# Shaping a nanobody against ribonuclease VapC

The target is ribonuclease VapC from a Candidatus Woesearchaeota archaeon, possibly a single domain of it. The site is a mostly helical surface where hydrophobic side chains lie among polar and charged ones.

Target sequence: MKQTDIKCLDSSVWLAYFLEESIEAKKIIEGDDIIVISTLSLFEIKKRILLMKKDPLPALQFAKQRSKILAPGQIITEKAAEISVENKLGAIDSLIYATAEFSKAELITGDNDFRGLQNVKIIA

Starting nanobody: QVQLVESGGGLVQAGGSLRLSCAASGSISSFAWAGWYRQAPGKQRELVAAIIREVNINYADSVKGRFTLSRDNAKNTVYLQMNSLKPEDTAVYYCNVMSGLGYWGQGTQVTVSS

Computed backbone of the complex, before any changes:
Amino acid sequence: MKQTDIKCLDSSVWLAYFLEESIEAKKIIEGDDIIVISTLSLFEIKKRILLMKKDPLPALQFAKQRSKILAPGQIITEKAAEISVENKLGAIDSLIYATAEFSKAELITGDNDFRGLQNVKIIA
Amino acid sequence: QVQLVESGGGLVQAGGSLRLSCAASGSISSFAWAGWYRQAPGKQRELVAAIIREVNINYADSVKGRFTLSRDNAKNTVYLQMNSLKPEDTAVYYCNVMSGLGYWGQGTQVTVSS
């Protein structure tokens, strides 16, 4: 019995969806998978849209309503430090990966920095 | 390109009802999200009600039980039925659909007098 219909999407995937730049992001977000989002990805989405001089409210509300929201607690944060050292990942990427791992989710990302890590799908 | 036409606003006495409509032109496959937002003078725009993928409707706490969001996909139209209106519901109401970081309507004024 398959249990892994949980996807964690980072900000790169969400932004590609909102900008209509990725058919694969569209399929996942508009499909039936359970989606997890880190509050750190909400930060990155809001920051990027503000830098574009646009109103981030609809995109943030969509992402929040579509997703189960998870903030890093102690377990995720300490695990992310190990992941960062072991894989030479930056702090934010390590926290996002640890969030996906904690949720038993496949990480969906457009960021090649995650290449080679388990349970990651990199989309163009 | 998507265009939005909002209608149904106006002046109403407290306790009354209004029905807002937002008709969208363009491909319906671009509208995975539709919702209503409002902005009172001097305040930030806030969510009133939104629907994604036809099934998930989220209401602001201040309007639950009084406002009903519905969607007619055949007409590319989103409705907001507003009942038991209060003076604090006075605001410009904006329709939004998600396509290319979202499109906004021009807004429609709702004024609720005591």

All structures and binding outcomes here come from computation, not measurement. Residues are numbered sequentially along each chain, without an antibody scheme. Each design changes the binder and is compared with the current lead, initially the starting nanobody.

## 1. What does N58D/L101D do?

It is predicted to weaken binding greatly. In the current lead, CDR3 residue L101 rests against target F18, L19, I49 and K54, while CDR2 residue N58 only grazes target Q65. The design has no reliable pose, but a carboxylate probably suits leucine's greasy surroundings poorly.

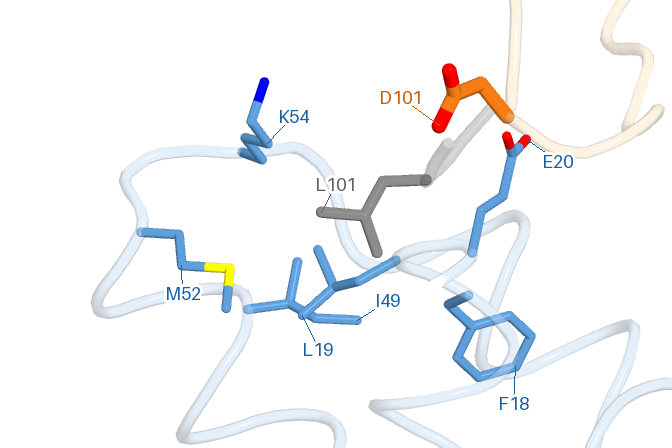
L101D laid onto the earlier pose, with the old side chain gray, the new one orange and target residues, including F18, L19 and I49, blue. Throughout, dashed lines are the polar contacts of just the one model drawn; a bond that most other predictions lack is treated as absent in the text.

## 2. How does S99D/L101F fare?

This pair is predicted to weaken binding. The binder's S99 hydrogen-bonds to target E20, which aspartate could repel. Phenylalanine keeps position 101 hydrophobic but is larger and more rigid. Without a dependable pose, either change could be responsible.

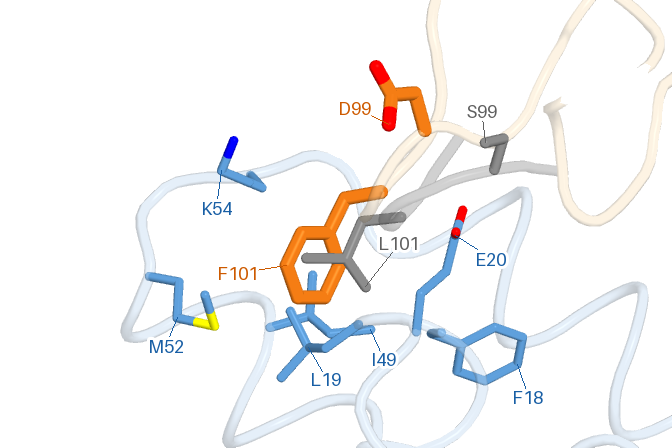
L101F and S99D beside target F18, L19, E20 and I49.

## 3. What about S99D/L101K?

It too is predicted to weaken binding, and its contacts are uncertain. Aspartate again may repel target E20, while lysine brings a charge to where leucine meets target L19, I49 and the likewise positive K54.

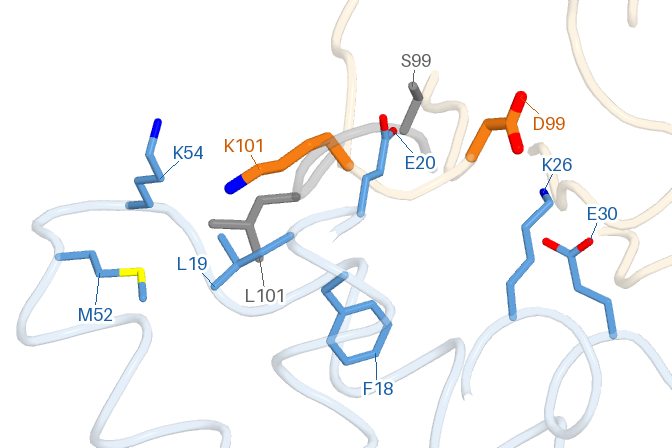
L101K and S99D on the earlier pose, near target F18, E20 and K54.

## 4. What follows from W33F/L101M?

Predicted binding stays about the same, and the changes are not kept. In CDR1, W33 touches target Q61, F62 and Q65, whereas F33 reaches only F62. The binder's M101 retains target F18 and I49 but loses L19, K54 and the backbone hydrogen bond with F18; S99 also lets go of target E20. Flexible, nonpolar methionine seems a passable substitute for leucine.

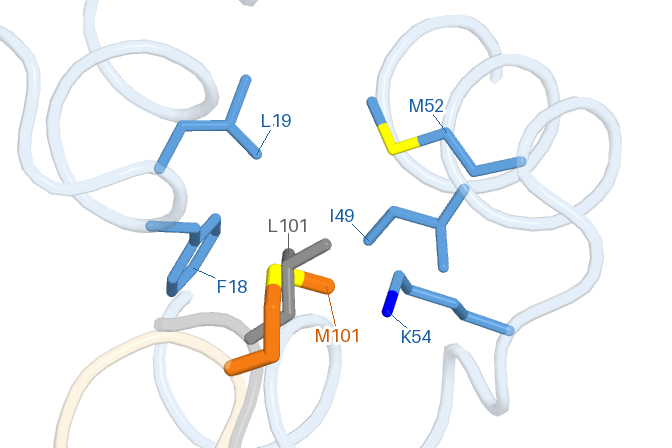
L101M among target F18, L19, I49, M52 and K54.

## 5. Does S99T/L101G make a difference?

It is predicted to weaken binding, with no trustworthy pose. Threonine retains a hydroxyl that could reach target E20, but glycine has no side chain to set against target F18, L19 and I49, making it the likelier cause.

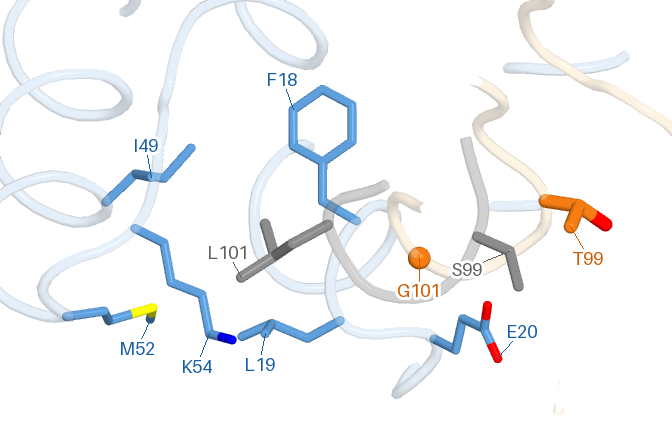
L101G and S99T on the earlier pose, with target F18, L19, E20 and I49.

## 6. What happens with S29L/R53S?

These changes are predicted to weaken binding. CDR2 residue R53 forms a salt bridge with target D32 and a hydrogen bond to the target's G31 backbone, while CDR1 residue S29 merely brushes target K26. The new contacts are unresolved, though serine is probably too short to replace arginine's.

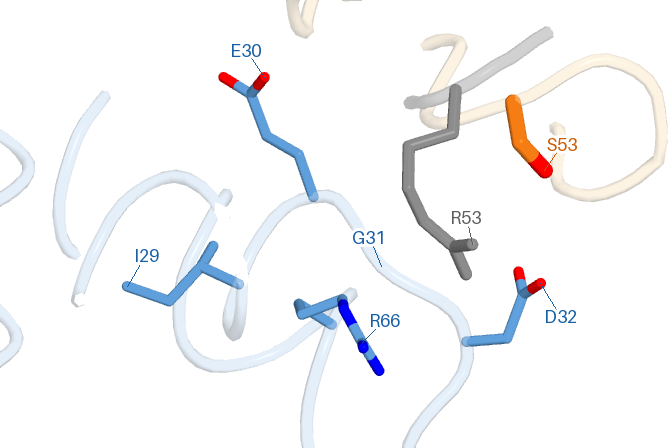
R53S on the earlier pose, beside target E30, G31 and D32.

## 7. How does R53I/S99G compare?

It is predicted to leave binding roughly unchanged, so the current lead stays. The binder's I53 trades arginine's polar contacts for packing against target E30 and F62. Binder positions 99 and 100 lose their hydrogen bonds to target E20, and packing shifts around the binder's W33, M98 and W104. New nonpolar contact may offset the polar losses.

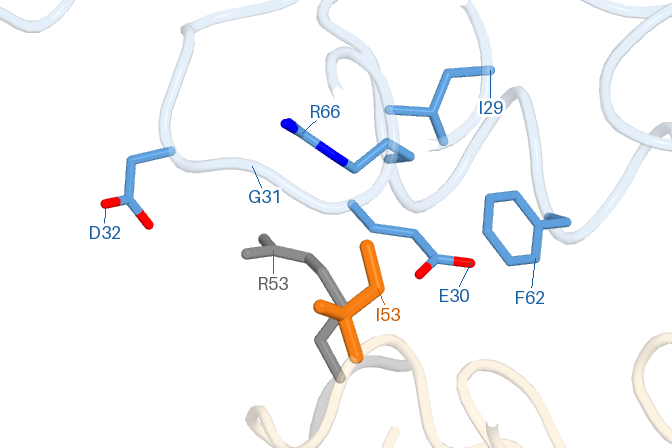
R53I near target E30, D32 and F62.

## 8. What is the effect of S29D/A32G?

This CDR1 pair is predicted to weaken binding. Glycine removes the methyl group that A32 sets against target E30 and F62, and aspartate adds charge at a position with little target contact. No clear pose emerges, but lost packing or a looser loop is plausible.

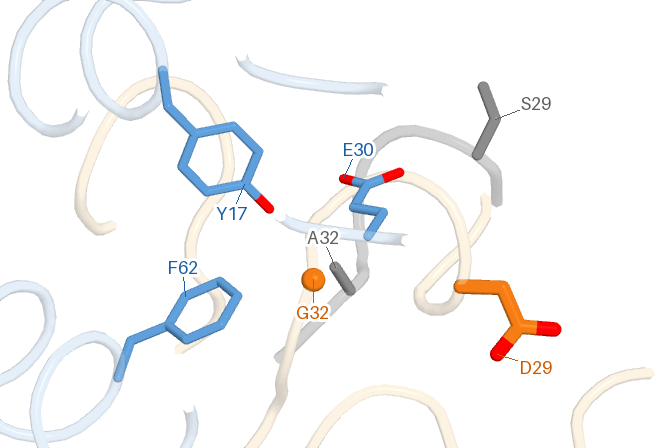
A32G and S29D on the earlier pose, with target Y17, E30 and F62.

## 9. Where does N58S/L101I land?

The design is predicted to weaken binding and cannot be placed reliably. Since the binder's N58 hardly meets target Q65, suspicion falls on position 101. Isoleucine is as greasy as leucine but branches nearer the backbone, so shape may matter beside target F18 and I49.

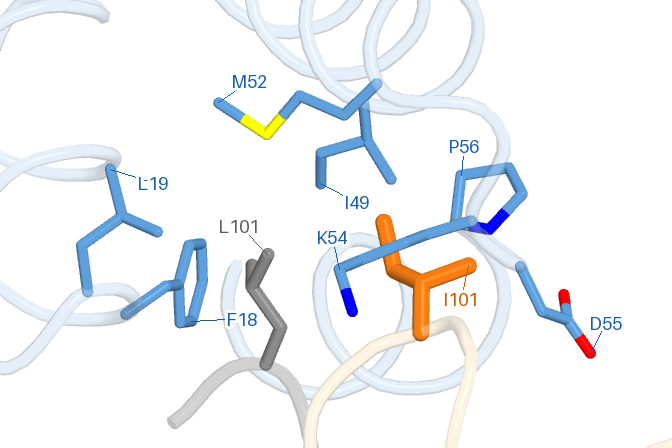
L101I on the earlier pose, among target F18, L19, I49 and K54.

## 10. What comes of R53Y/N96Q?

Together they are predicted to weaken binding. Tyrosine cannot reproduce arginine's salt bridge with target D32, and glutamine lengthens a CDR3 side chain already touching target P58. Either could crowd the interface, although the pose is too uncertain to tell.

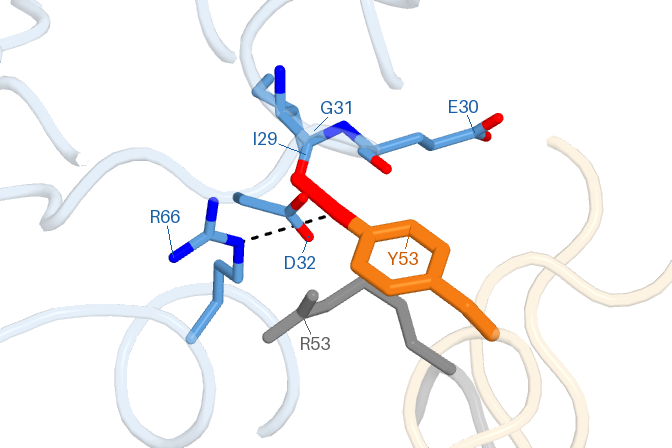
R53Y beside target E30, G31, D32 and R66.

## 11. How does I52L/S99R fare?

It is predicted to strengthen binding and becomes the current lead. In CDR3, R99 lies against target E20 and replaces serine's hydrogen bond with a salt bridge. In CDR2, L52 meets target F62, Q65 and R66, as isoleucine does. New hydrogen bonds join binder N56 to target Q65 and the backbones of binder G100 and target F18. Charge pairing is an appealing explanation, but neither change is tested alone.

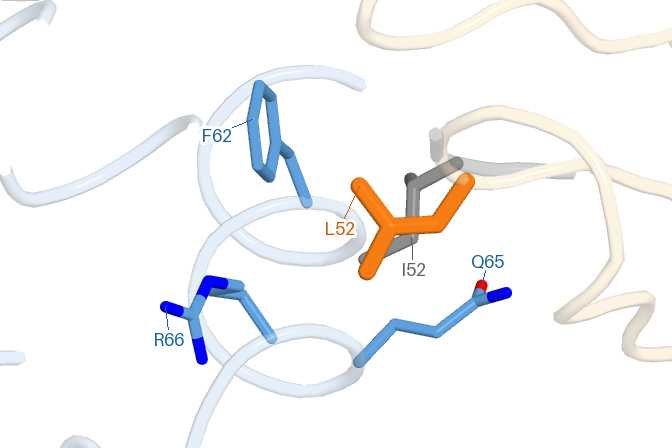
I52L against target F62, Q65 and R66.

## 12. What does I57N/Y103G do?

Binding is predicted to hold about steady, and the pair is dropped. Binder position 57 skims target Q65 before and after, while position 103 has no lasting contact. Elsewhere, hydrogen bonds may balance out: binder W33 and W104 gain them with target Q65 and D55, as binder N56 and L101 lose them with target Q65 and F18.

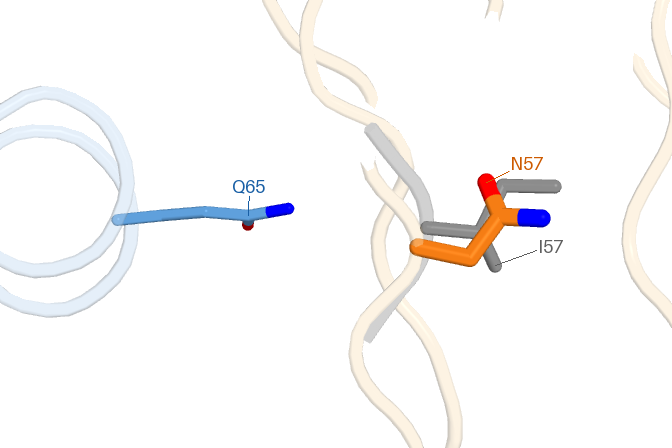
I57N next to target Q65.

## 13. What about I51K/L101Y?

This combination is predicted to weaken binding sharply, leaving no credible pose. The current lead's L101 nestles among target F18, L19, I49, M52 and K54, where tyrosine may be too bulky. Its I51 scarcely contacts the target, but lysine there could disturb CDR2 itself.

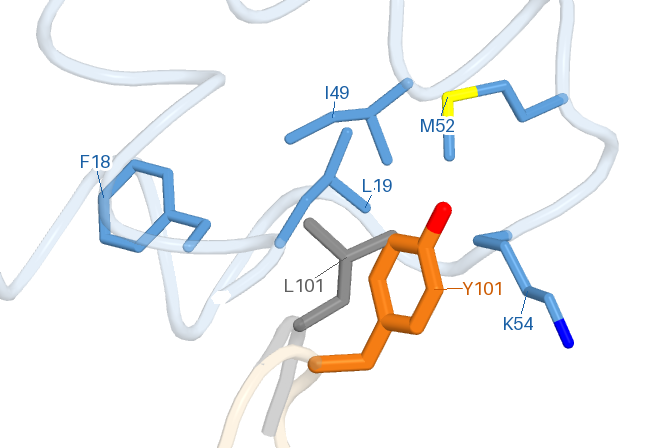
L101Y among target F18, L19, I49, M52 and K54.

## 14. Does N58L/R99Y matter?

It is predicted to weaken binding greatly. Tyrosine removes the charge that pairs with target E20, and leucine replaces a polar residue at the fringe of target Q61 and Q65. The lost salt bridge may contribute, but there is no firm pose to explain so large a drop.

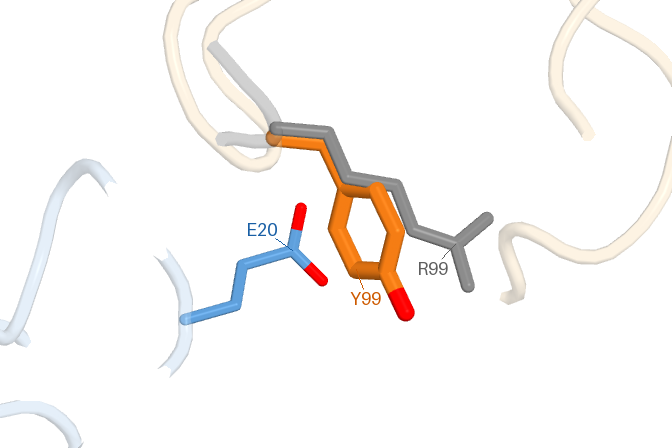
R99Y beside target E20.

## 15. What happens with A32S/L101Q?

The pair is predicted to weaken binding severely. Both changes put polar groups where the binder uses nonpolar ones, with A32 against target E30 and F62, and L101 in the patch around target I49. New contacts are uncertain, but burying such groups without partners is probably costly.

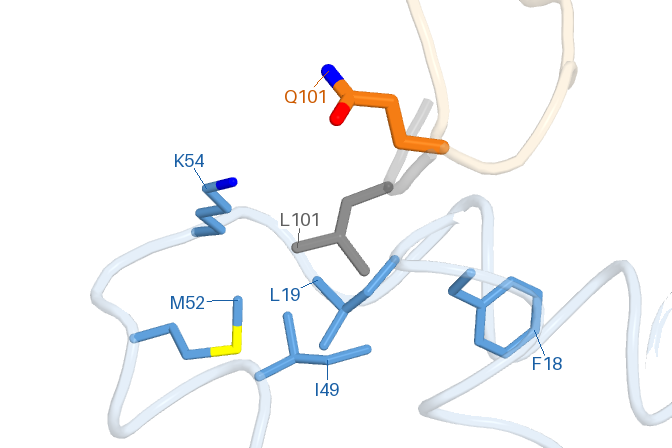
L101Q with target F18, L19, I49, M52 and K54.

## 16. How does L52Q/G100K compare?

It is predicted to weaken binding substantially and yields no settled pose. Glutamine may suit target F62 less well than leucine does. Lysine might also disturb CDR3, where the G100 backbone hydrogen-bonds to target F18 and E20. The two effects cannot be separated.

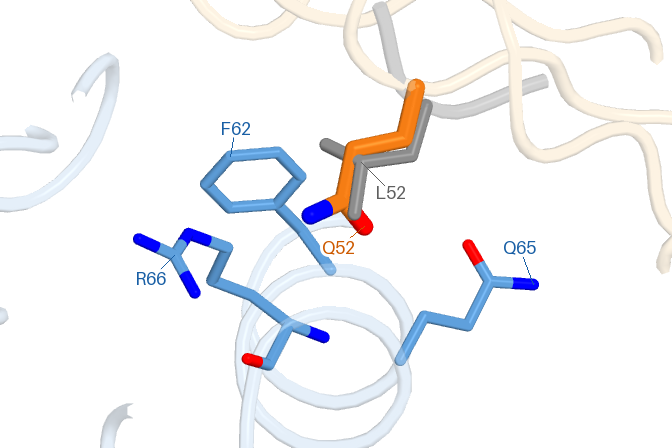
L52Q near target F62, Q65 and R66.

## 17. What follows from W33Y/N58K?

These changes are predicted to strengthen binding, and both join the current lead. The binder's Y33 keeps tryptophan's contacts with target Q61 and F62 but gives up Q65. Its K58 now lies along target Q65, which asparagine barely reaches, while its L101 stops packing against target F18. The longer lysine may complement the smaller ring, though neither earns the credit alone.

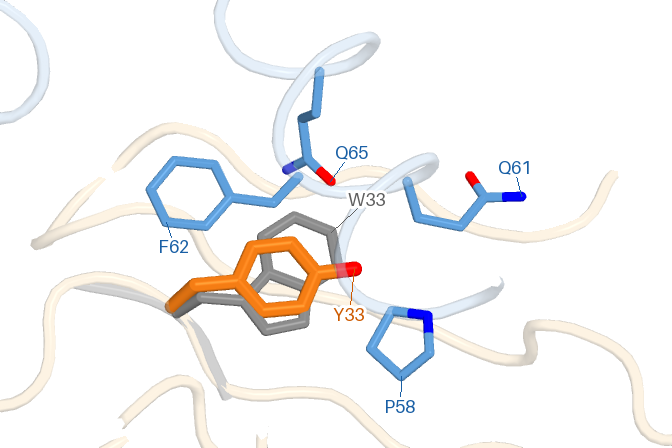
W33Y beside target P58, Q61, F62 and Q65.

## 18. What is the effect of L52I/R53N?

It is predicted to weaken binding. Isoleucine keeps leucine's contacts with target F62, Q65 and R66. The current lead's R53 leans on target E30 and hydrogen-bonds to its backbone, whereas N53 makes no stable contact. A salt bridge between binder R45 and target D55 also disappears. Asparagine's short reach is a plausible cause, though the reversal at 52 may contribute.

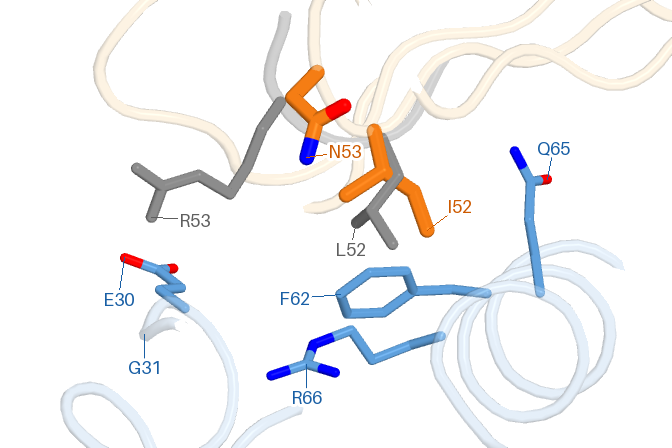
L52I and R53N with target E30, F62, Q65 and R66.

## 19. What comes of V55K/G100E?

The pair is predicted to strengthen binding and is carried forward. Neither new residue touches the target steadily, and glycine's backbone hydrogen bond to target E20 is lost, so direct contacts do not explain the gain. The effect may be indirect: binder R45 gains packing against target L57, the binder's L101 backbone hydrogen-bonds to target K54, and binder W104 hydrogen-bonds to target D55.

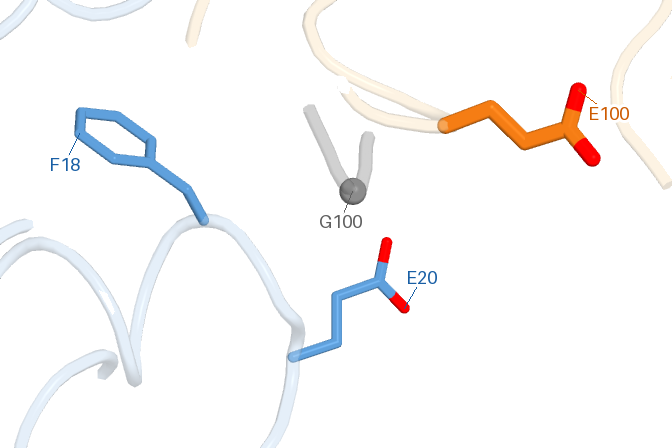
G100E near target F18 and E20.

## What does this target want from a binder?

Design 19 is the best overall. It carries W33Y/I52L/V55K/N58K/S99R/G100E, has a confidently modelled interface and is predicted to bind far more strongly than the starting nanobody.

Final sequence: QVQLVESGGGLVQAGGSLRLSCAASGSISSFAYAGWYRQAPGKQRELVAAILREKNIKYADSVKGRFTLSRDNAKNTVYLQMNSLKPEDTAVYYCNVMRELGYWGQGTQVTVSS

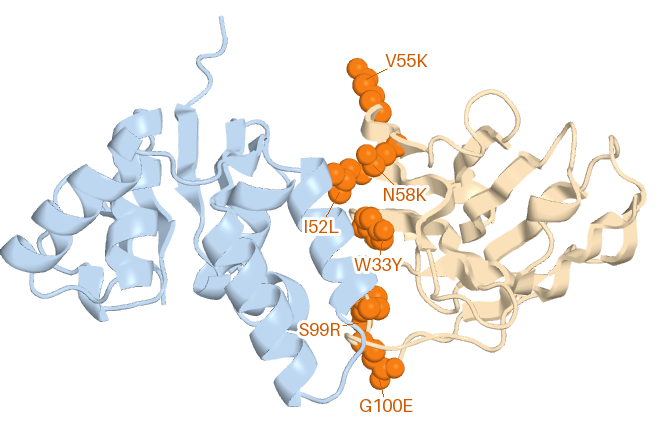
The final complex, with the target pale blue, the binder pale orange and side chains that differ from the start as orange spheres.

The predictions favor a well-fitted nonpolar center. Binder L101 sits against target I49, M52 and K54, and binder M98 covers target F18, P58, A59 and F62. Target F62 also meets an aromatic ring at binder position 33 and leucine at 52, while framework residues Y37 and W104 flank target P58.

Around that center, they favor long polar side chains on the binder: R99 for target E20, R53 for target E30, G31 and D32, R45 for target D55, and K58 for target Q65, which binder N56 also hydrogen-bonds. Isoleucine appears tolerable at 53, and K55 with E100 is favored without a clear contact explanation.

Because the changes come in pairs, what to avoid remains an inference. The predictions disfavor charged, polar, aromatic or beta-branched residues and glycine at binder position 101, where methionine is the only tested substitute to hold level. They also lean against short polar residues or tyrosine at 53, aspartate or tyrosine at 99, glutamine at 52, and glycine or serine at 32.